# Mutations at the interface of a minibinder and a DUF1285 protein

The target was a DUF1285 domain-containing protein from Gammaproteobacteria, and the sequence used may represent a single domain. Its site combined a helical segment, neighboring strands and several loops, with hydrophobic side chains flanked by charged ones.

Target sequence: MMVDAARGTGTKRAAEFLIDREGVWHHRGSPIKRESMVRLFAGMLCQNESGYFLRTPDQMVRVEVQDAPFLVTDCEFIRVDDQPELWMTTNLGERYPVGEEYPLVLRTDVTRNETRVYLLIRNGLTALVHRNVFYRLVDVAQTDPHSGKQGIRSRSGFYPLH

Starting minibinder, 91 residues: MEETIEEIKEELKKFKKRYFPIKFNYKHQPLMAKYLKEVLKEEGEDFKDERKIAEEVIEILEKKDEKKFEKPEYVIQFLLSKIFKFFLEKQ

Structure prediction before any mutation:
Amino acid sequence: MMVDAARGTGTKRAAEFLIDREGVWHHRGSPIKRESMVRLFAGMLCQNESGYFLRTPDQMVRVEVQDAPFLVTDCEFIRVDDQPELWMTTNLGERYPVGEEYPLVLRTDVTRNETRVYLLIRNGLTALVHRNVFYRLVDVAQTDPHSGKQGIRSRSGFYPLH
Amino acid sequence: MEETIEEIKEELKKFKKRYFPIKFNYKHQPLMAKYLKEVLKEEGEDFKDERKIAEEVIEILEKKDEKKFEKPEYVIQFLLSKIFKFFLEKQ
């Protein structure tokens, strides 16, 4: 008969991996310094109702994510066939065109009474738009004539910043 | 090298569809293969066969030549599993 030692403590098990609010990956409490390994692990990241996981055919390891698993650290406007495209670069060096596949979404931070902008990358995984990038977007935002909202036009869409 | 390739093929026959939880689309597959190659290169001798296999998978994905590997995305996931297990064991 096994011993039931864990039930009486109320202690929460730490996740083996953590992605902090600055997008830094930690393994068992220590920052992972190998950028190549971080990029590889980020590609293994999945999300479901129970949280975030690194998953392979024979492994499933929990990841605690304090805000978003990725961070947008740069952006660039280009024109393709006379249409504006906003491109965003993540802290892992990946580039995404803002549009129907990779939309900007707003989330309200109730504790700080502010709205924050995220890039939806895939399957519920998001990148927080860094404040420096957000300010650059605000500087060039346009007013949507239908809604009156300030935002960014990219490809065939309009993405409010607030 | 030939033995490593045959090992991968035999292991892939054992996996059911539900054991490949990472959904790779056509944009994600080349990126994962690139990252995998970078990590395997850094590991050196322990993964020399796997590195060469990853390089071949990248070439297949770039040229869309699938004759050598029936499902190169599954080869990527097998190599990911192998390097991830190695990382977990060494930490």

Structures and outcomes were computed rather than measured, so every effect on binding is a prediction.

In the starting design, binder helix 2 lay along the target stretch from Arg34 to Gly43, while helix 4 met target Phe17, Phe41, Met44 and the segment from Leu54 to Val61. A script chose mutations in the binder, and each candidate was compared with its parent, the best design up to that point.

## Helix 2 and the end of helix 4

The first candidate changed methionine 32 to glutamine and ranked about the same as the starting design, which remained the parent. Met32 had packed against target Gly43, whereas the glutamine hydrogen-bonded to that residue's backbone. Elsewhere, binder Ile22 lost contact with target Arg55. The exposed backbone at the glycine appeared to accept either kind of partner.

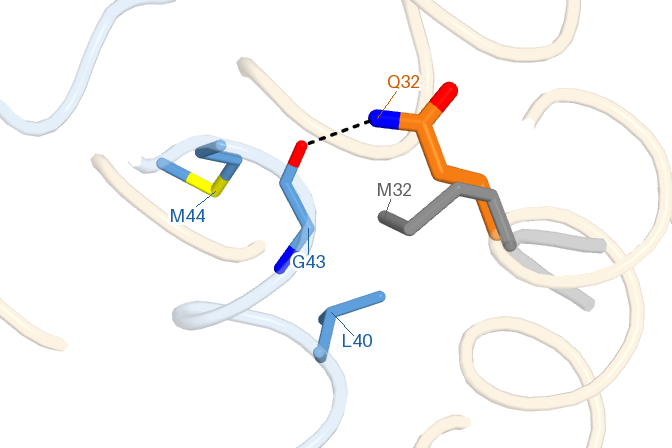
Methionine 32 to glutamine near target Leu40, Gly43 and Met44, with the old side chain in gray, the new one in orange and target residues in blue. Throughout, dashed lines are the polar contacts of just the one model drawn; the discussion ignores those that don't recur across predictions.

Mutating phenylalanine 87 to tryptophan raised predicted affinity, and this candidate became the parent. The tryptophan kept the phenylalanine's contacts with target Phe17, His27, Met37 and Phe41 and also reached Ile32. Its larger ring probably filled this mostly hydrophobic patch more completely.

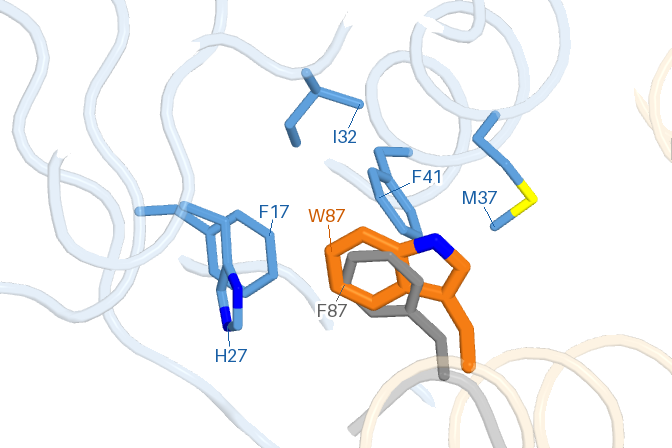
Phenylalanine 87 to tryptophan among target Phe17, His27, Ile32, Met37 and Phe41.

A candidate combining tyrosine 35 to histidine with glutamine 77 to aspartate was a poorer predicted binder and was discarded. His35 still packed on target Arg39 and Leu40 but lacked the tyrosine's hydrogen bond to Glu94. Asp77 touched target Pro57, as the glutamine had, but brought a negative charge near the loop carrying Asp58. Either change could have been responsible.

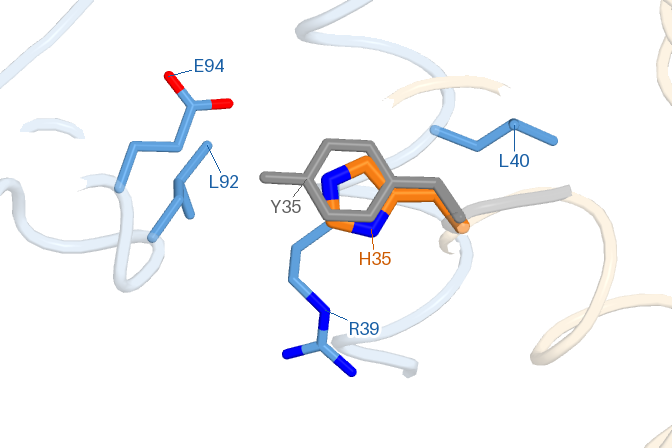
Tyrosine 35 to histidine beside target Arg39, Leu40, Leu92 and Glu94.

With lysine 27 to leucine, predicted affinity was essentially unchanged, and the parent was retained. The salt bridge to target Glu101 gave way to packing on Gly43 and Glu94 and a hydrogen bond between the backbones at Gly43. Binder Asn25 and Tyr26 also engaged the target, while Ile22 and His28 lost target Arg55 and Arg122, respectively. These gains and losses may have offset one another.

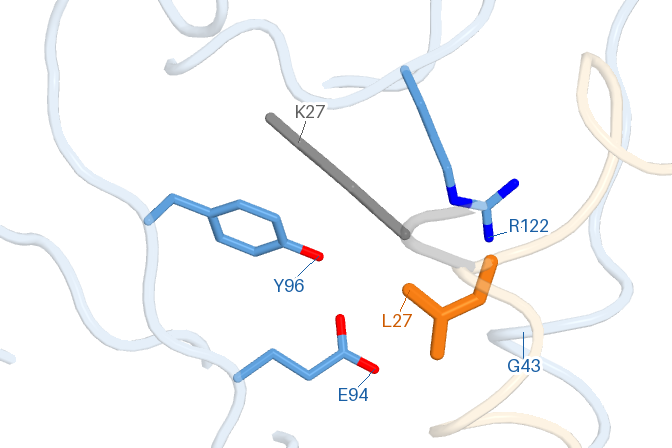
Lysine 27 to leucine near target Gly43, Glu94, Tyr96 and Arg122, with the old binder laid onto the new pose.

## His28, Phe84 and the acidic residues of helix 2

Histidine 28 to tryptophan, together with phenylalanine 84 to methionine, ranked far lower and was rejected. The model could not place this binder reliably. In the parent, His28 had rested against target Gly43 and Arg122, and Phe84 had sat among target Phe17, Phe41, Met44, Leu54, Thr56, Gln59 and Val61. A flexible methionine may have filled that pocket poorly, or the tryptophan may have been too bulky.

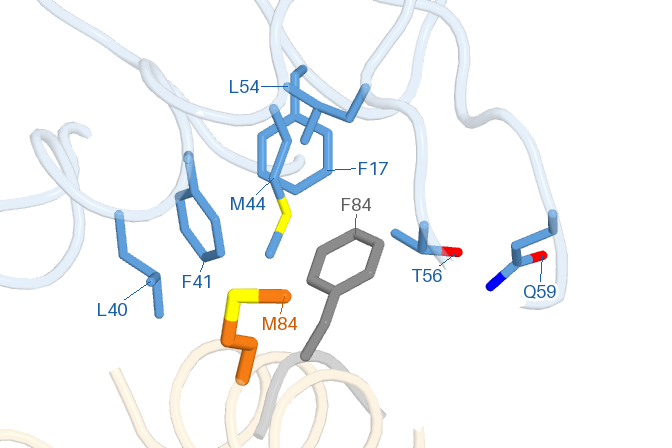
Phenylalanine 84 to methionine among target Phe17, Leu40, Phe41, Met44, Leu54, Thr56 and Gln59.

Histidine 28 to leucine, made alone, sharply lowered predicted affinity and was also rejected. The leucine held no stable contact with the target, and the binder shifted. Its Glu43 gained contacts with target Arg34 and Met37, but its Phe15 and Tyr19 left Pro57 and its Ile22 left Arg55. The histidine's flat, polar ring may therefore have helped set the binder's orientation.

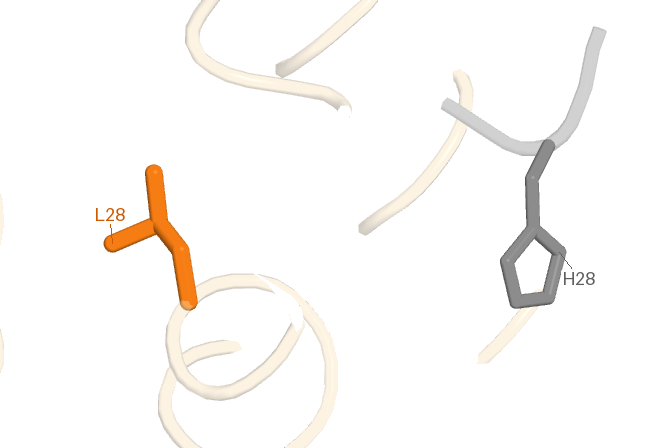
Histidine 28 to leucine, with the old binder laid onto the new pose and no target residue close enough to be drawn.

The candidate carrying glutamate 38 to methionine and glutamate 42 to isoleucine was less likely to bind, by the model, and was dropped. Glu38 had formed a salt bridge with target Arg39, and Glu42 had paired with Arg34 and hydrogen-bonded to Ser36. Met38 only grazed the target, while Ile42 packed on Met37. The pose moved, creating a salt bridge from binder Lys34 to target Glu94 but breaking that from binder Lys27 to target Glu101. Hydrophobic side chains seemed a poor exchange for acids facing these arginines.

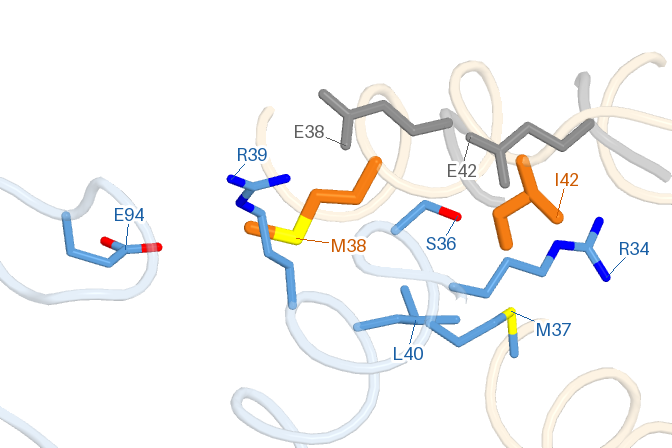
Glutamate 42 to isoleucine and glutamate 38 to methionine near target Arg34, Ser36, Met37, Arg39, Leu40 and Glu94.

Predicted affinity fell with tyrosine 19 to arginine plus glutamate 42 to aspartate, so the parent stood. Tyr19 had packed on target Pro57 and Asp58, but the arginine found no lasting partner, despite the nearby acid. Asp42 preserved the salt bridge to target Arg34 and the hydrogen bond to Ser36, though it no longer packed against the arginine. Lost packing at either position could explain the decline.

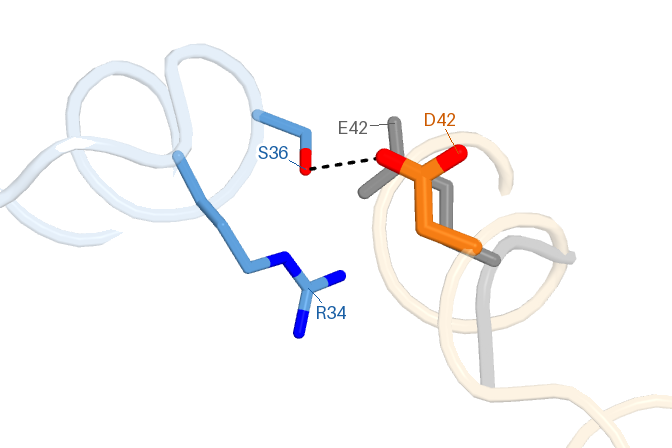
Glutamate 42 to aspartate beside target Arg34 and Ser36.

## Around target Leu40, Glu94 and Pro57

Tyrosine 35 to arginine, paired with lysine 67 to tyrosine, gave a better predicted binder, and both mutations were carried forward. Arg35 kept the packing on target Arg39 and Leu40, hydrogen-bonded to the Arg39 backbone, and replaced the tyrosine's hydrogen bond to Glu94 with packing and a salt bridge. Binder Phe84 lost contact with target Thr56. Position 67 had no persistent target contact before or after, making the long, positive arginine the likelier contributor, although it was not tested alone.

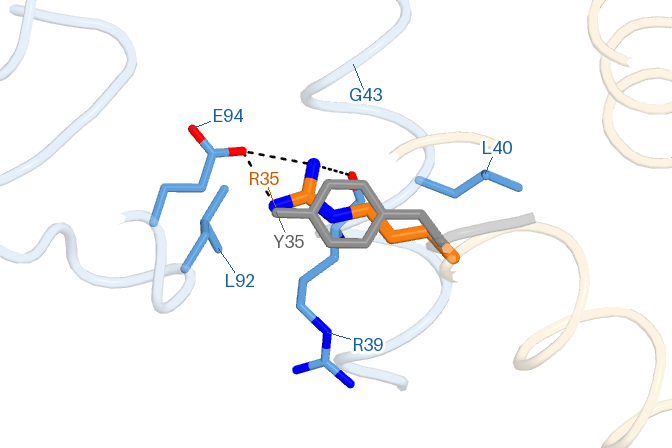
Tyrosine 35 to arginine near target Arg39, Leu40, Gly43, Leu92 and Glu94.

Combining methionine 32 to glutamine with leucine 80 to asparagine was expected to reduce affinity greatly, and neither was kept. No reliable bound arrangement emerged. In the parent, Met32 had covered target Leu40 and Gly43, and Leu80 had covered Leu40 and Met44, so both mutations put polar amides at a hydrophobic surface. Gln32 had been tolerated in the starting design, which cast more suspicion on Asn80.

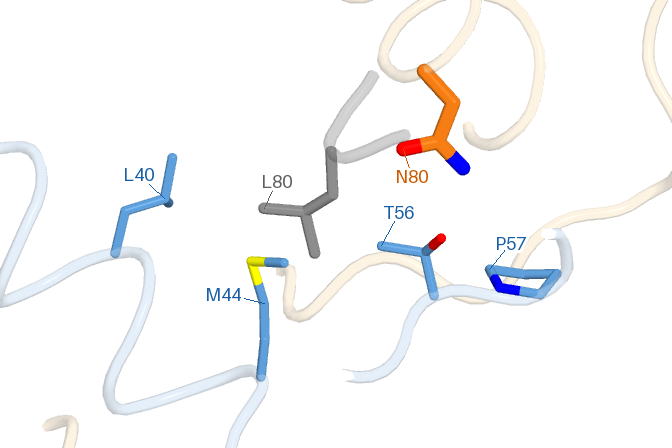
Leucine 80 to asparagine near target Leu40, Met44, Thr56 and Pro57, with the candidate laid onto the parent's pose.

Histidine 28 to proline with leucine 31 to alanine ranked lower and was set aside. His28 had touched target Arg122 and Leu31 had packed on Glu94, but neither replacement stayed in contact. Binder Phe20 and Phe24 gained packing around target Pro57, while Ile22 lost Arg55 and Thr56. Alanine was probably too short to reach the target, and proline may have disturbed the helix.

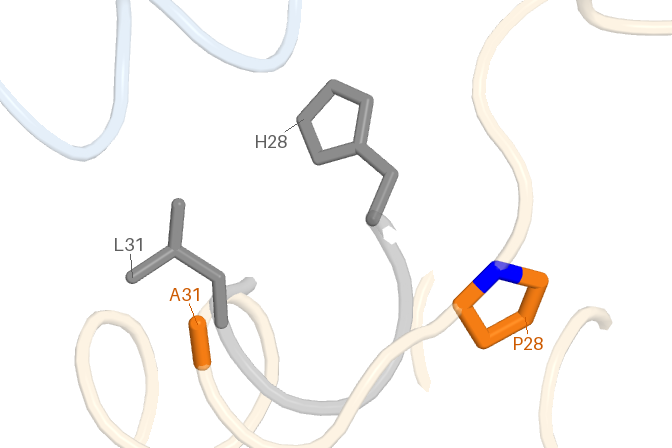
Histidine 28 to proline and leucine 31 to alanine, with the old binder laid onto the new pose and no target residue near enough to be drawn.

Changing phenylalanine 15 to leucine produced a poorer predicted binder, which was not retained. The phenylalanine in helix 1 had spanned target Pro57 and Asp58, whereas leucine reached only Pro57. Binder Ile22 also lost target Thr56. A broad aromatic face apparently covered this loop better than a smaller, branched side chain.

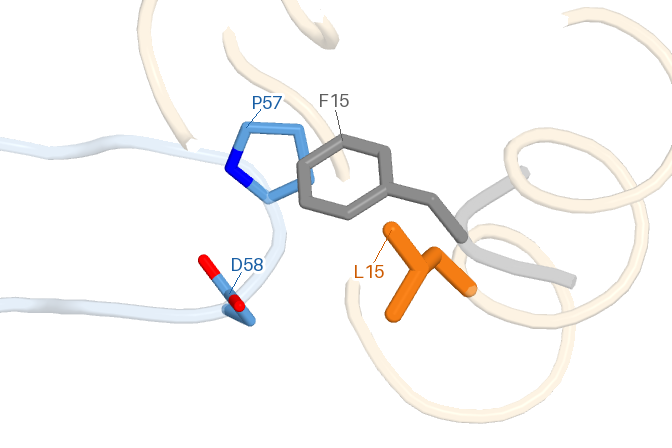
Phenylalanine 15 to leucine beside target Pro57 and Asp58, with the old binder laid onto the new pose.

Isoleucine 83 to aspartate made binding far less likely, by the model, and the parent was kept. The candidate had no dependable pose, although Ile83 had only brushed target Leu40. So light a contact did not explain the effect. A charge between binder Leu80 and Phe84 may have been costly to bury, or may have destabilized helix 4.

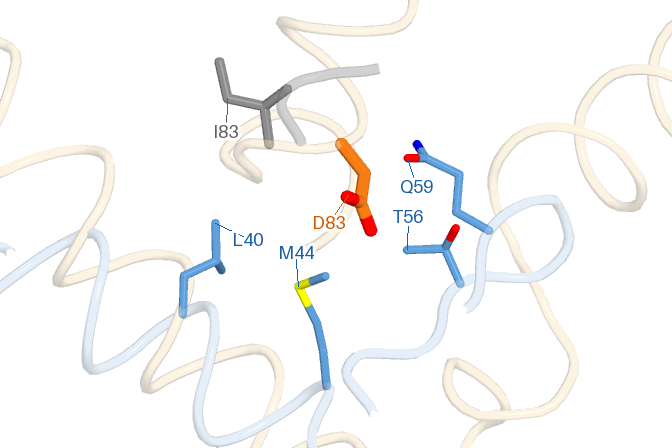
Isoleucine 83 to aspartate near target Leu40, Met44, Thr56 and Gln59, with the candidate laid onto the parent's pose.

## Binder loops and helix 4

Predicted affinity rose with phenylalanine 24 to methionine and glutamate 89 to lysine, and this candidate became the parent. Neither position held a stable target contact before or after mutation. Binder His28, however, recovered the hydrogen bond to the backbone of target Gly43 seen in the starting design. The effect may have been indirect and could not be assigned to either mutation.

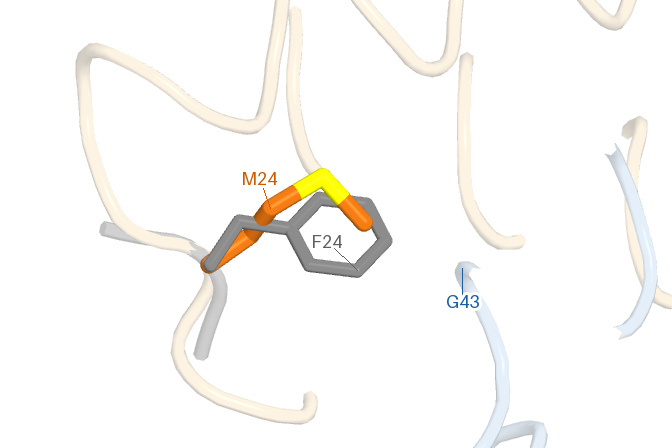
Phenylalanine 24 to methionine, shown with target Gly43.

A candidate with leucine 80 to tyrosine and glutamine 91 to phenylalanine ranked far lower and was rejected. Tyr80 still packed on target Leu40 and Met44, while Phe91 traded packing on target His27 for a backbone hydrogen bond to Arg28. Binder Ile83 gained target Met37, but in helix 2, Met32 lost target Leu40, and Val39 and Glu42 lost contacts with Arg34. The bulkier tyrosine may have pushed that helix aside, though Phe91 could also have contributed.

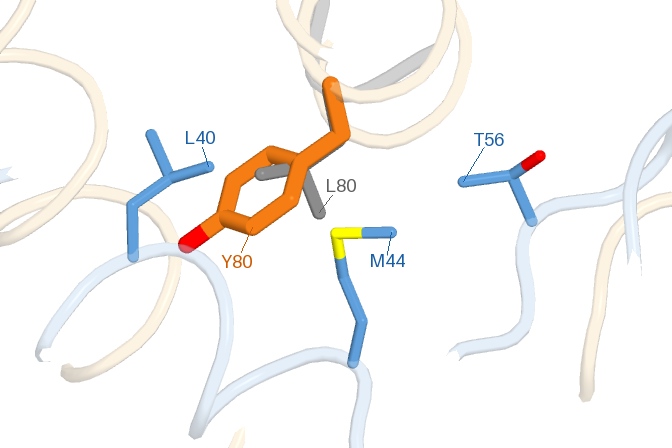
Leucine 80 to tyrosine beside target Leu40, Met44 and Thr56.

Glutamine 91 to asparagine left the ranking about level, and the parent did not change. Gln91 had packed on target His27, whereas the shorter amide only skimmed His27 and Arg28. This terminal contact appeared to contribute little.

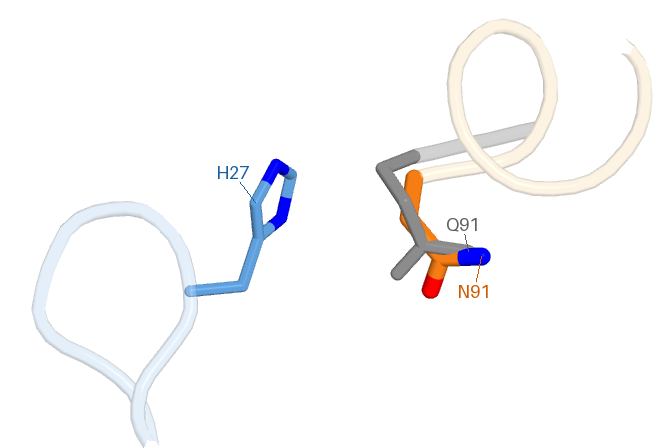
Glutamine 91 to asparagine beside target His27.

On its own, leucine 80 to asparagine gave a much poorer predicted binder and was discarded. Asn80 touched target Leu40 but no longer Met44. Binder Glu43, Phe47 and Ile83 gained contacts along the target helix, while Phe15 and Tyr19 lost target Asp58 and Ile22 lost Arg55. Together with the tyrosine candidate, this suggested that position 80 needed a nonpolar side chain of moderate size.

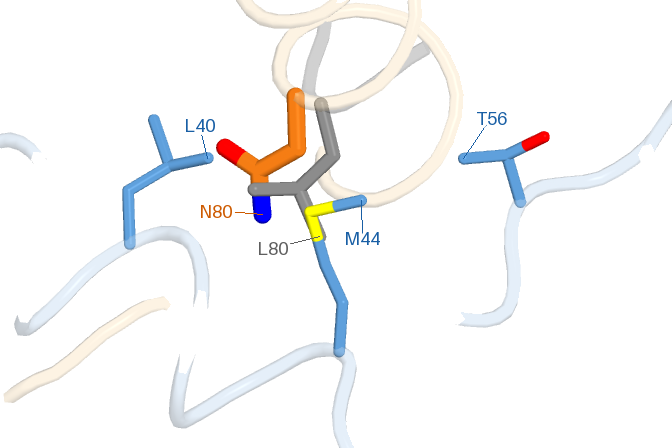
Leucine 80 to asparagine beside target Leu40, Met44 and Thr56.

## The complete interface

The best design carried phenylalanine 24 to methionine, tyrosine 35 to arginine, lysine 67 to tyrosine, phenylalanine 87 to tryptophan and glutamate 89 to lysine. It ranked far higher than the starting design, and its interface was predicted with confidence.

Final sequence: MEETIEEIKEELKKFKKRYFPIKMNYKHQPLMAKRLKEVLKEEGEDFKDERKIAEEVIEILEKKDEYKFEKPEYVIQFLLSKIFKFWLKKQ

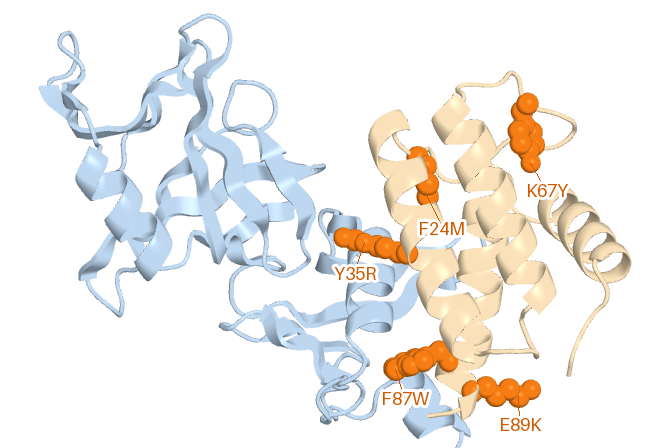
The final complex, with the target in pale blue, the binder in pale orange and side chains that differ from the start as orange spheres.

The predictions favored a hydrophobic center on binder helix 4: leucine at 80 against target Leu40 and Met44, isoleucine beside it at 83, and tryptophan at 87 reaching target Ile32. Phe84 occupied the pocket lined by target Phe17 and Phe41, although it was never mutated alone. Aromatic residues at binder positions 15 and, less certainly, 19 suited the target loop at Pro57 and Asp58.

Along helix 2, the predictions favored histidine at 28 near target Gly43, arginine at 35 facing Glu94, and glutamates at 38 and 42 facing Arg39 and Arg34. The evidence for these charge pairs came from double mutations. Binder positions 27, 32 and 91 tolerated the single substitutions tried.

The changes to avoid, by the model, were asparagine at 80, aspartate at 83, and leucine at 15 or 28, and probably also a bulky ring at 80 or loss of the acids facing the target's arginines.